How does a small protein hold a surface that is greasy and charged at once? That is the problem posed by this site on serine hydroxymethyltransferase from Fusobacterium, an enzyme that converts serine to glycine. Oily and aromatic side chains sit among acids and bases, so a binder must bury the first without stranding the second. The binder here is a 91-residue helical minibinder, changed a few residues at a time. No lab measurement stands behind any of this: structures and outcomes alike are computed, each effect being called from how a structure prediction model rates the interface.

Target (possibly one domain of the enzyme): MKWKNKDNGGDIMIKDLKAQAEKAINEVNFRYSRGMKFFLEDLMAVQVCLNETNYSSFKGYLSNKLQNEKIAVPTWINGKKGFMKKY
Starting binder: MSKLEAARFVFGNILYLYGNLDKSFSKKKAEKLALKAVKRLFGGDKKLAERIFKKIKKEFKRKYKKAKKAKSYEELFEYFKEELEKVLEDE

Here is the predicted structure of the unmutated complex.
Amino acid sequence: MKWKNKDNGGDIMIKDLKAQAEKAINEVNFRYSRGMKFFLEDLMAVQVCLNETNYSSFKGYLSNKLQNEKIAVPTWINGKKGFMKKY
Amino acid sequence: MSKLEAARFVFGNILYLYGNLDKSFSKKKAEKLALKAVKRLFGGDKKLAERIFKKIKKEFKRKYKKAKKAKSYEELFEYFKEELEKVLEDE
Repeated sequence: MKWKNKDNGGDIMIKDLKAQAEKAINEVNFRYSRGMKFFLEDLMAVQVCLNETNYSSFKGYLSNKLQNEKIAVPTWINGKKGFMKKY
Repeated sequence: MSKLEAARFVFGNILYLYGNLDKSFSKKKAEKLALKAVKRLFGGDKKLAERIFKKIKKEFKRKYKKAKKAKSYEELFEYFKEELEKVLEDE
């Protein structure tokens, strides 16, 4: 099944966001150790989504997934919302 | 954080971003993302972070082909460990 579709479509965009979020989580787990802080925008898997119309929804989805899977928690970094690697 | 843990973090960031580069992502853009993470690790001491990043990147490029044969990050890090420790001795 082909997940790569250049145009929007609710199901296709949702599936792309899920796959992309898994990429982002793998990146977080590889790049960051417990206690280290990062912004979502520090992630290559997030940067490639910067110009997509559902970028904000993607970040929200990723933020929830990081917290629900106990990978990272929200934290403030110099007055901006970021994350701290939990495990 | 020990010096070895810091070297491992810097090395891991370089390896990940260069080894898992999306085709829509240039090596230069990936390098900027890795350096940003390294700078945050060193408390914003940008000069120190840049020196360490450059030294480790040089070692990575020099040994990259041999490094591609490693079966895990841990195995790969062991290939570079002595040189990474030397890099940090000067800092």

Would the E5D/F9I/F77Y mutant be expected to keep, gain or lose binding? In binder helix 1, F9 packs against target R31, Y32 and M36. E5, also in helix 1, and F77, in helix 4, have no steady target contact.

Prediction: likely to gain binding, by a plain margin. I9 now rests on target Y32 and S33, and binder K29 picks up a hydrogen bond to target Q47, while M1 and R40 each lose a packing contact. The contacts don't say which substitution helps. All three carry forward.

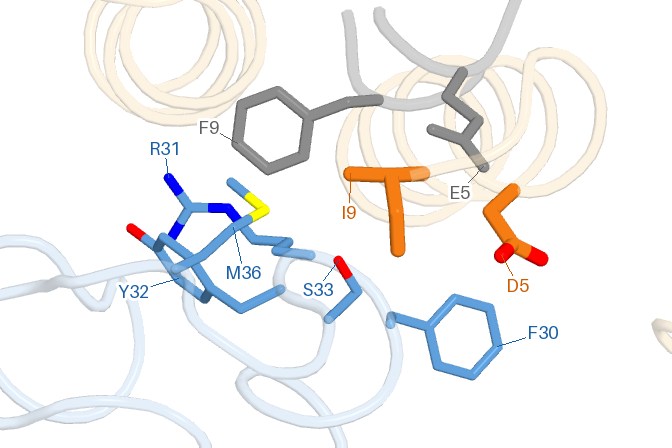
Close-up of F9I and E5D, with the old side chains gray, the new ones orange and target residues including R31, Y32, S33 and M36 blue. Here and below, any dashes link polar atoms that lie close in one sampled model; some don't hold up in repeat predictions, and the text doesn't count them.

Estimate whether N13I/Y16Q/S24G improves, impairs or maintains predicted binding. In helix 1, N13's side chain hydrogen-bonds to target R31, backbone included, and Y16 packs on target E27, F30, R31 and M44. S24, in a loop, only grazes target V48.

Prediction: likely impairs it, and severely. The model can't place any of the three new residues with confidence. Isoleucine has no side-chain hydrogen bond to offer R31, and glutamine lacks tyrosine's aromatic ring; either loss could matter. The best design so far stays as it was.

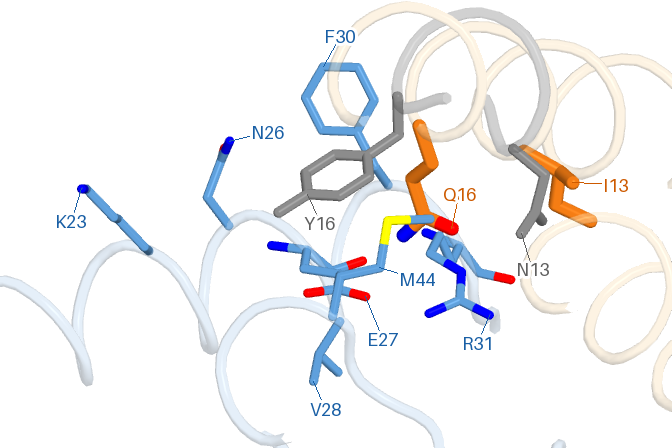
Close-up of Y16Q and N13I laid onto the earlier design's pose, with target E27, F30, R31 and M44 among the residues drawn.

Is the binder predicted to do better or worse after F25L/K36Y? Loop residue F25 packs on target M44, Q47 and V48. K36, in helix 2, packs on target D42 and forms a salt bridge with it.

Prediction: much worse. L25 keeps M44 and V48 but loses Q47, and Y36 still lies against D42 without the salt bridge. A new salt bridge from binder D22 to target K23 doesn't rescue the mutant. Tyrosine's lack of positive charge is a plausible reason, though F25L may share the blame. Neither substitution is kept.

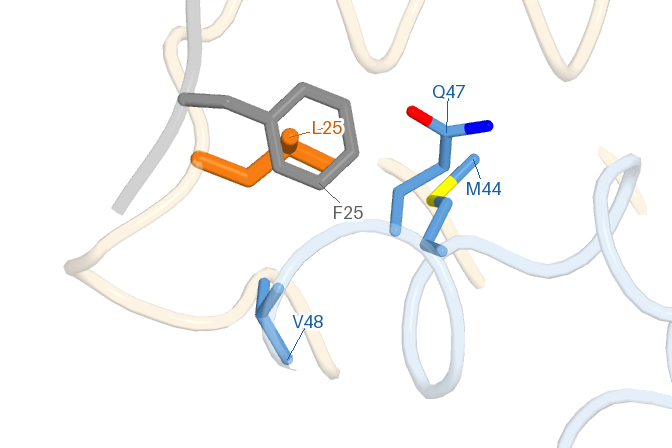
Close-up of F25L beside target M44, Q47 and V48.

Suppose Y16N/L33H were present. Would this be predicted to become a poorer binder of the target? Y16 lies across target E27, F30, R31 and M44. L33, in helix 2, packs on target D42 and M44, while its backbone hydrogen-bonds to R31.

Prediction: yes, a far poorer one. Neither new side chain gets a reliable position. Both substitutions put a more polar group against partly greasy surroundings, which probably costs packing. The earlier design remains the one to beat.

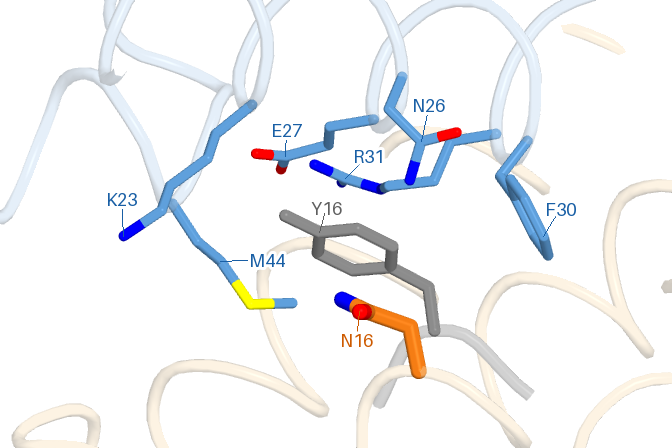
Close-up of Y16N laid onto the earlier design's pose, with target E27, F30, R31 and M44 among the residues drawn.

Would A37N/L41R be expected to tighten or loosen the grip on the target? Both positions are in helix 2: A37 packs on target Y32, and L41 on target M36.

Prediction: loosen it, by a lot. The model is unsure where N37 and R41 go. Arginine brings a charge to a spot where leucine met oily M36, and asparagine is bulkier and more polar than alanine. The pair can't be separated, and it is dropped.

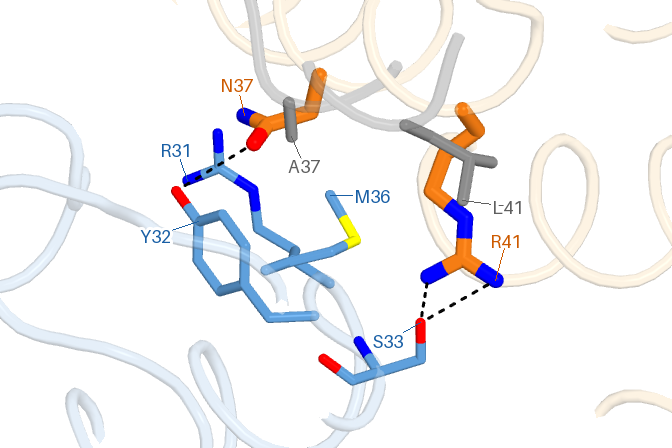
Close-up of A37N and L41R near target R31, Y32, S33 and M36.

Is the A30W/R40Y/Y73T mutant likely to keep, gain or lose predicted binding? In helix 2, A30 packs on target M44 and R40 forms a salt bridge with target D42. In helix 4, Y73 packs on target F30.

Prediction: likely to lose binding, heavily. No trustworthy placement emerges for the new residues. Tyrosine cannot replace arginine's positive charge opposite D42, a likely part of the loss, but the other two substitutions may be just as costly. The best design so far is unchanged.

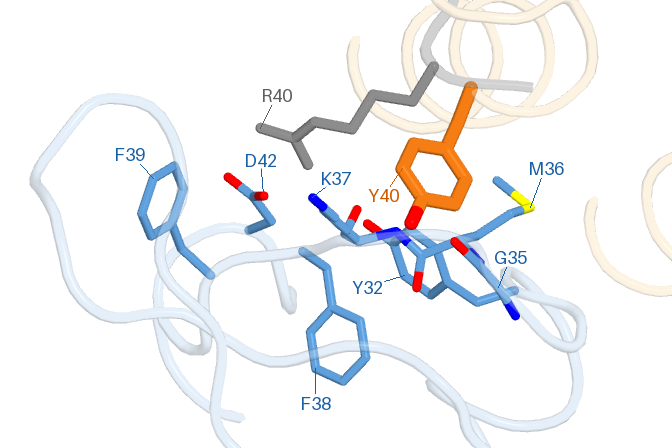
Close-up of R40Y laid onto the earlier design's pose, with target M36, K37, F39 and D42 among the residues drawn.

Is I9H/K23A/K29Y expected to improve, impair or maintain binding? I9 packs on target Y32 and S33, and K29, in helix 2, hydrogen-bonds to target Q47. K23, in a loop, has no steady target contact.

Prediction: likely impairs it, by a wide margin. All three new residues are left without a dependable pose. Histidine is more polar than isoleucine, so it may suit the packing at position 9 less well, but this mutant can't isolate that effect. It goes no further.

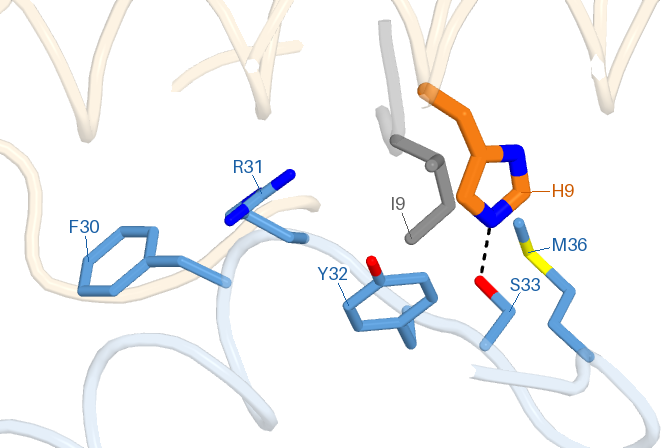
Close-up of I9H near target F30, R31, Y32, S33 and M36.

Is the outlook better or worse after F25M/E82P? F25 still packs on target M44, Q47 and V48. E82, in helix 4, has no steady target contact.

Prediction: better, plainly so. M25 touches the same three target residues as F25 did, and P82, like E82, touches none. Methionine is oily enough to suit M44 and V48, but the contact list doesn't explain the gain. Both substitutions join the best design so far.

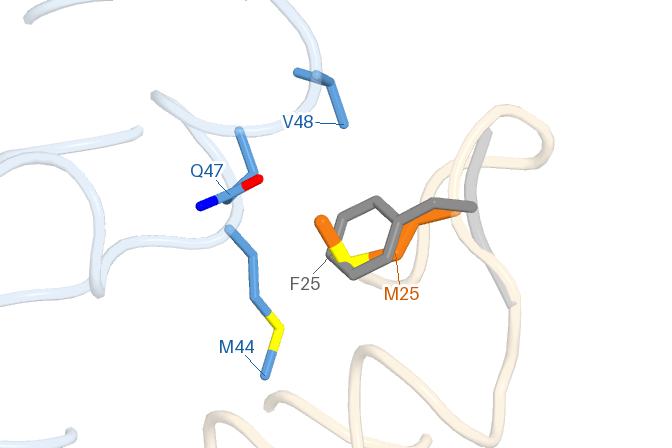
Close-up of F25M beside target M44, Q47 and V48.

Suppose D22E/L33I were introduced. Would the result be a poorer binder, as predicted? Loop residue D22 barely reaches target V48. L33 packs on target D42 and M44, with its backbone hydrogen-bonded to R31.

Prediction: yes, much poorer, gentle as the substitutions look. Neither residue is placed with confidence. Isoleucine is as greasy as leucine but branches differently, so shape may matter at position 33. D22E could also contribute, and the mutant is set aside.

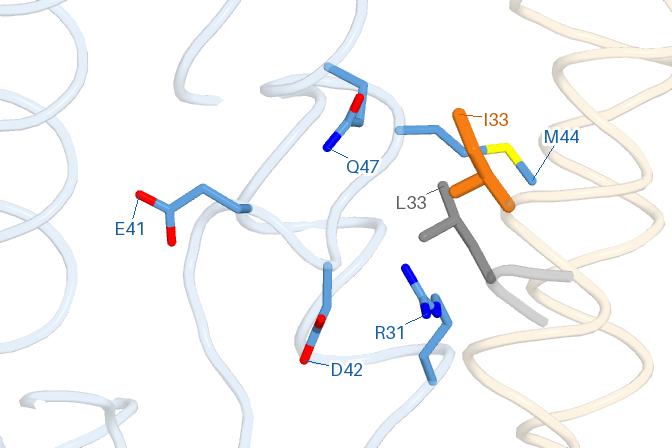
Close-up of L33I near target R31, E41, D42, M44 and Q47.

Would A37S/Y73N be expected to tighten the grip or loosen it? A37 packs on target Y32, and Y73 on target F30.

Prediction: loosen it, strongly. The model commits to no position for S37 or N73. Asparagine has no aromatic ring to set against F30, and serine adds a polar group beside Y32; which counts more is unknown. The previous best stands.

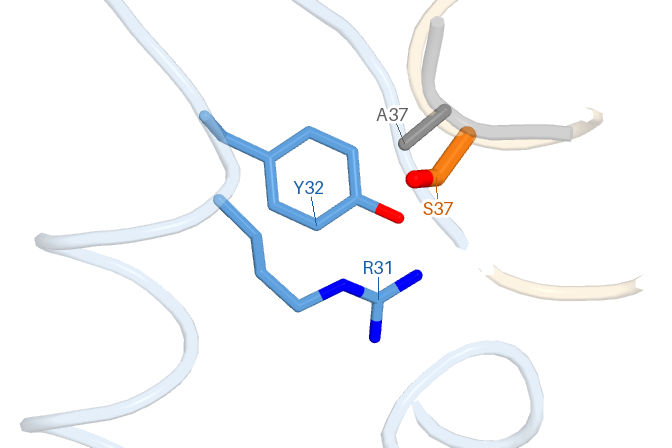
Close-up of A37S laid onto the earlier design's pose, near target R31 and Y32.

What should we expect of I9Y/N13Q: binding kept, gained or lost? I9 packs on target R31, Y32 and S33. N13 packs on R31 and hydrogen-bonds to both its side chain and backbone.

Prediction: likely to lose binding, by a large margin. Yet Y9 packs on R31, Y32 and M36, and Q13 keeps every contact listed for N13. The contacts simply don't explain this drop. The substitutions are not retained.

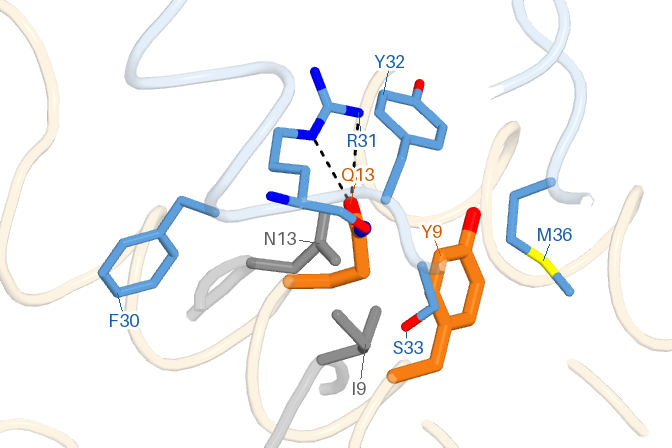
Close-up of I9Y and N13Q near target F30, R31, Y32, S33 and M36.

Estimate the effect of S24I/A34D: improved, impaired or maintained binding? S24 only brushes target V48, and A34, in helix 2, has slight contact with target R31 and M44.

Prediction: likely impaired, and badly. Both new side chains lack a settled pose. Aspartate brings a negative charge close to greasy M44, which may be unwelcome, but S24I is not cleared. The best design so far holds.

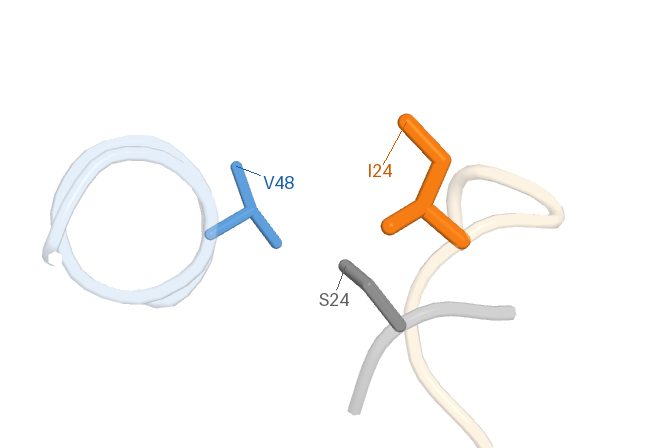
Close-up of S24I near target V48.

After Y16L/K29L, is the binder expected to fare better or worse? Y16 now hydrogen-bonds to target N26 and the backbone of E27, besides packing on E27, F30, R31 and M44. K29 packs on and hydrogen-bonds to target Q47.

Prediction: far worse. L16 still packs on the same four residues, but its hydrogen bonds are gone, and L29 hardly meets Q47. Leucine's side chain can't hydrogen-bond, so lost polar contacts at one or both positions are the likely cause. Neither leucine is adopted.

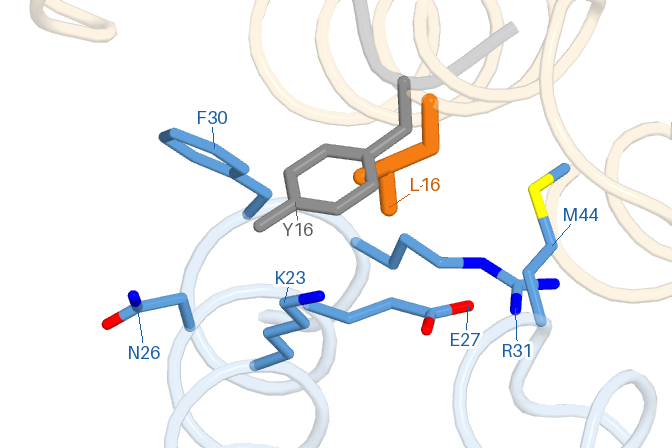
Close-up of Y16L, with target N26, E27, F30, R31 and M44 among the residues drawn.

Suppose S24Q/L33F/R40H were present. Is a poorer binder predicted? S24 grazes target V48, and L33 packs on D42 and M44 with its backbone hydrogen-bonded to R31. R40 hydrogen-bonds to the backbone of target K37 and forms a salt bridge with D42.

Prediction: yes, a much poorer one. None of the replacements is confidently positioned. Histidine is often uncharged, so it may pair less well with D42, though phenylalanine's extra bulk could also hurt. The mutant is discarded.

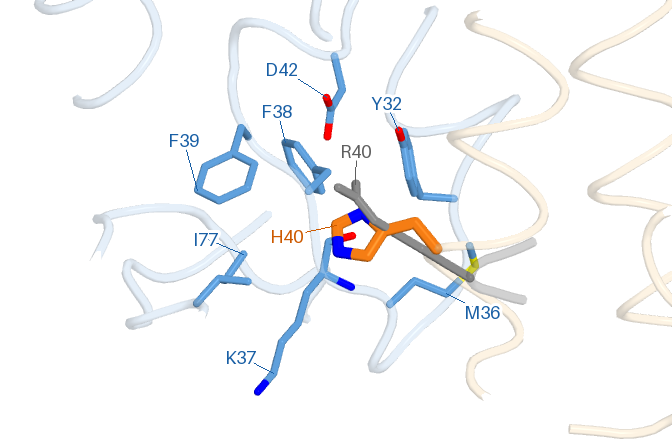
Close-up of R40H laid onto the earlier design's pose, with target M36, K37, F39 and D42 among the residues drawn.

Would I9W/K36Y be expected to tighten or loosen the hold? I9 packs on target R31, Y32 and S33, while K36 packs on D42 and forms a salt bridge with it.

Prediction: loosen it, substantially. W9 and Y36 both lack a clear position. Tyrosine again removes the positive charge facing D42, a probable cost, while tryptophan's bulk may add to it. The best design so far is untouched.

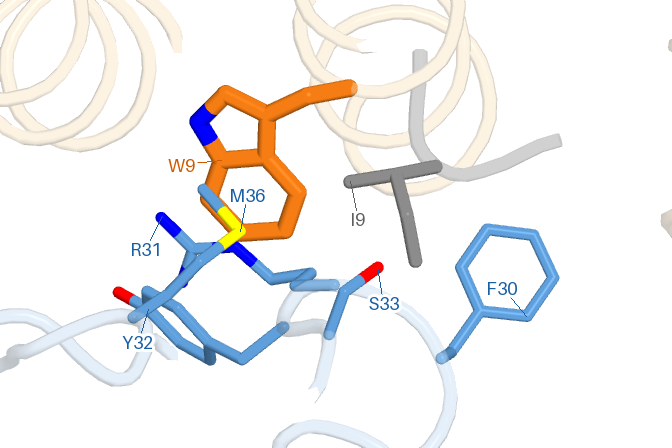
Close-up of I9W near target F30, R31, Y32, S33 and M36.

Is R8M/A70L expected to keep, gain or lose binding? R8, in helix 1, lightly touches target N29, F30 and S33. A70, in a loop, has no steady target contact.

Prediction: likely to gain binding, by a plain margin. M8 and L70 make no steady target contact themselves. Elsewhere, binder L17 gains packing on target M44, while I9 loses Y32 and K29 loses its packing on Q47. That mixed picture doesn't account for the gain. Both substitutions are carried forward.

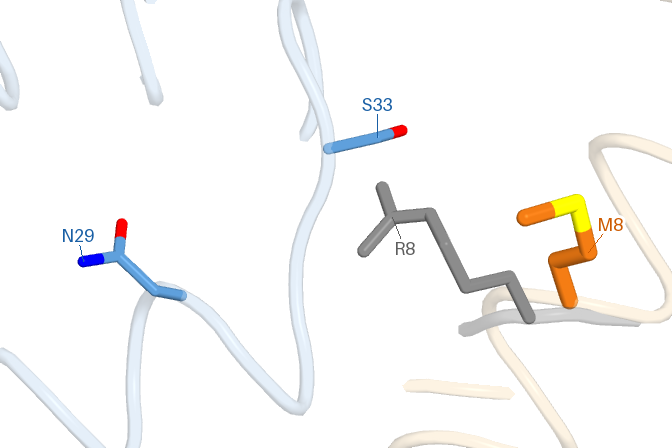
Close-up of R8M near target N29 and S33.

Is N13I/M25F/A34G expected to improve, impair or maintain binding? N13 packs on and hydrogen-bonds to target R31, M25 packs on M44, Q47 and V48, and A34 slightly touches R31 and M44.

Prediction: likely impairs it, drastically. The model finds no reliable pose for the three. Isoleucine again removes the side-chain hydrogen bonds to R31, a reasonable suspect, but M25F and A34G came along too. The mutant is rejected.

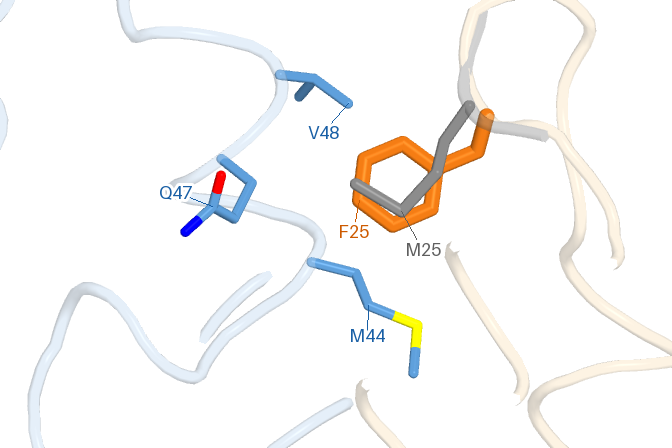
Close-up of M25F laid onto the earlier design's pose, near target M44, Q47 and V48.

The overall best is therefore the R8M/A70L mutant, which also carries E5D/F9I/F77Y and F25M/E82P. It is predicted to bind far better than the starting design.

Final binder: MSKLDAAMIVFGNILYLYGNLDKSMSKKKAEKLALKAVKRLFGGDKKLAERIFKKIKKEFKRKYKKAKKLKSYEELYEYFKPELEKVLEDE

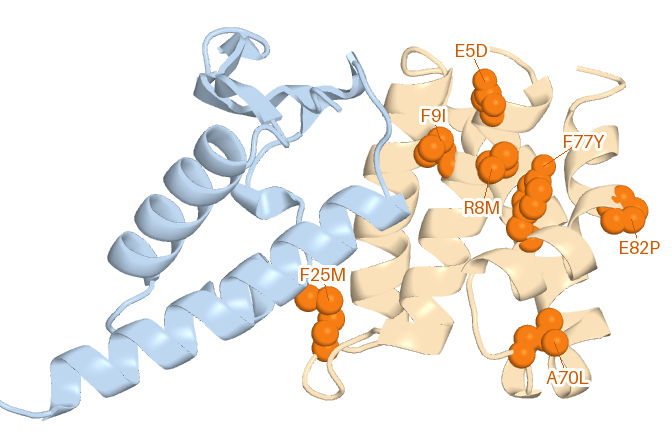
The whole final complex, with the target pale blue, the binder pale orange and the side chains that differ from the start shown as orange spheres.

What does this target want from a binder? Every mutant combined substitutions, so these lessons are leanings. The predictions favor an asparagine at 13 to hydrogen-bond with target R31, and a tyrosine at 16, which both packs and hydrogen-bonds; at 16, glutamine, asparagine and leucine all came with large predicted losses. They favor leucine at 33, against target D42 and M44, over histidine, isoleucine or phenylalanine. Positive charge at 36 and 40 suits D42, and uncharged tyrosine fared badly at both.

Small alanines at 30 and 37 look worth keeping, as does an oily leucine at 41 against M36. Position 9 favors isoleucine over histidine, tyrosine or tryptophan, and position 25 favors methionine, although neither preference has been isolated. What to avoid is polar groups in the greasy patches, bulk where alanine fits, and loss of the charges facing D42. Preserved contacts are no guarantee either: I9Y/N13Q kept nearly all of its own and was still predicted to bind far worse.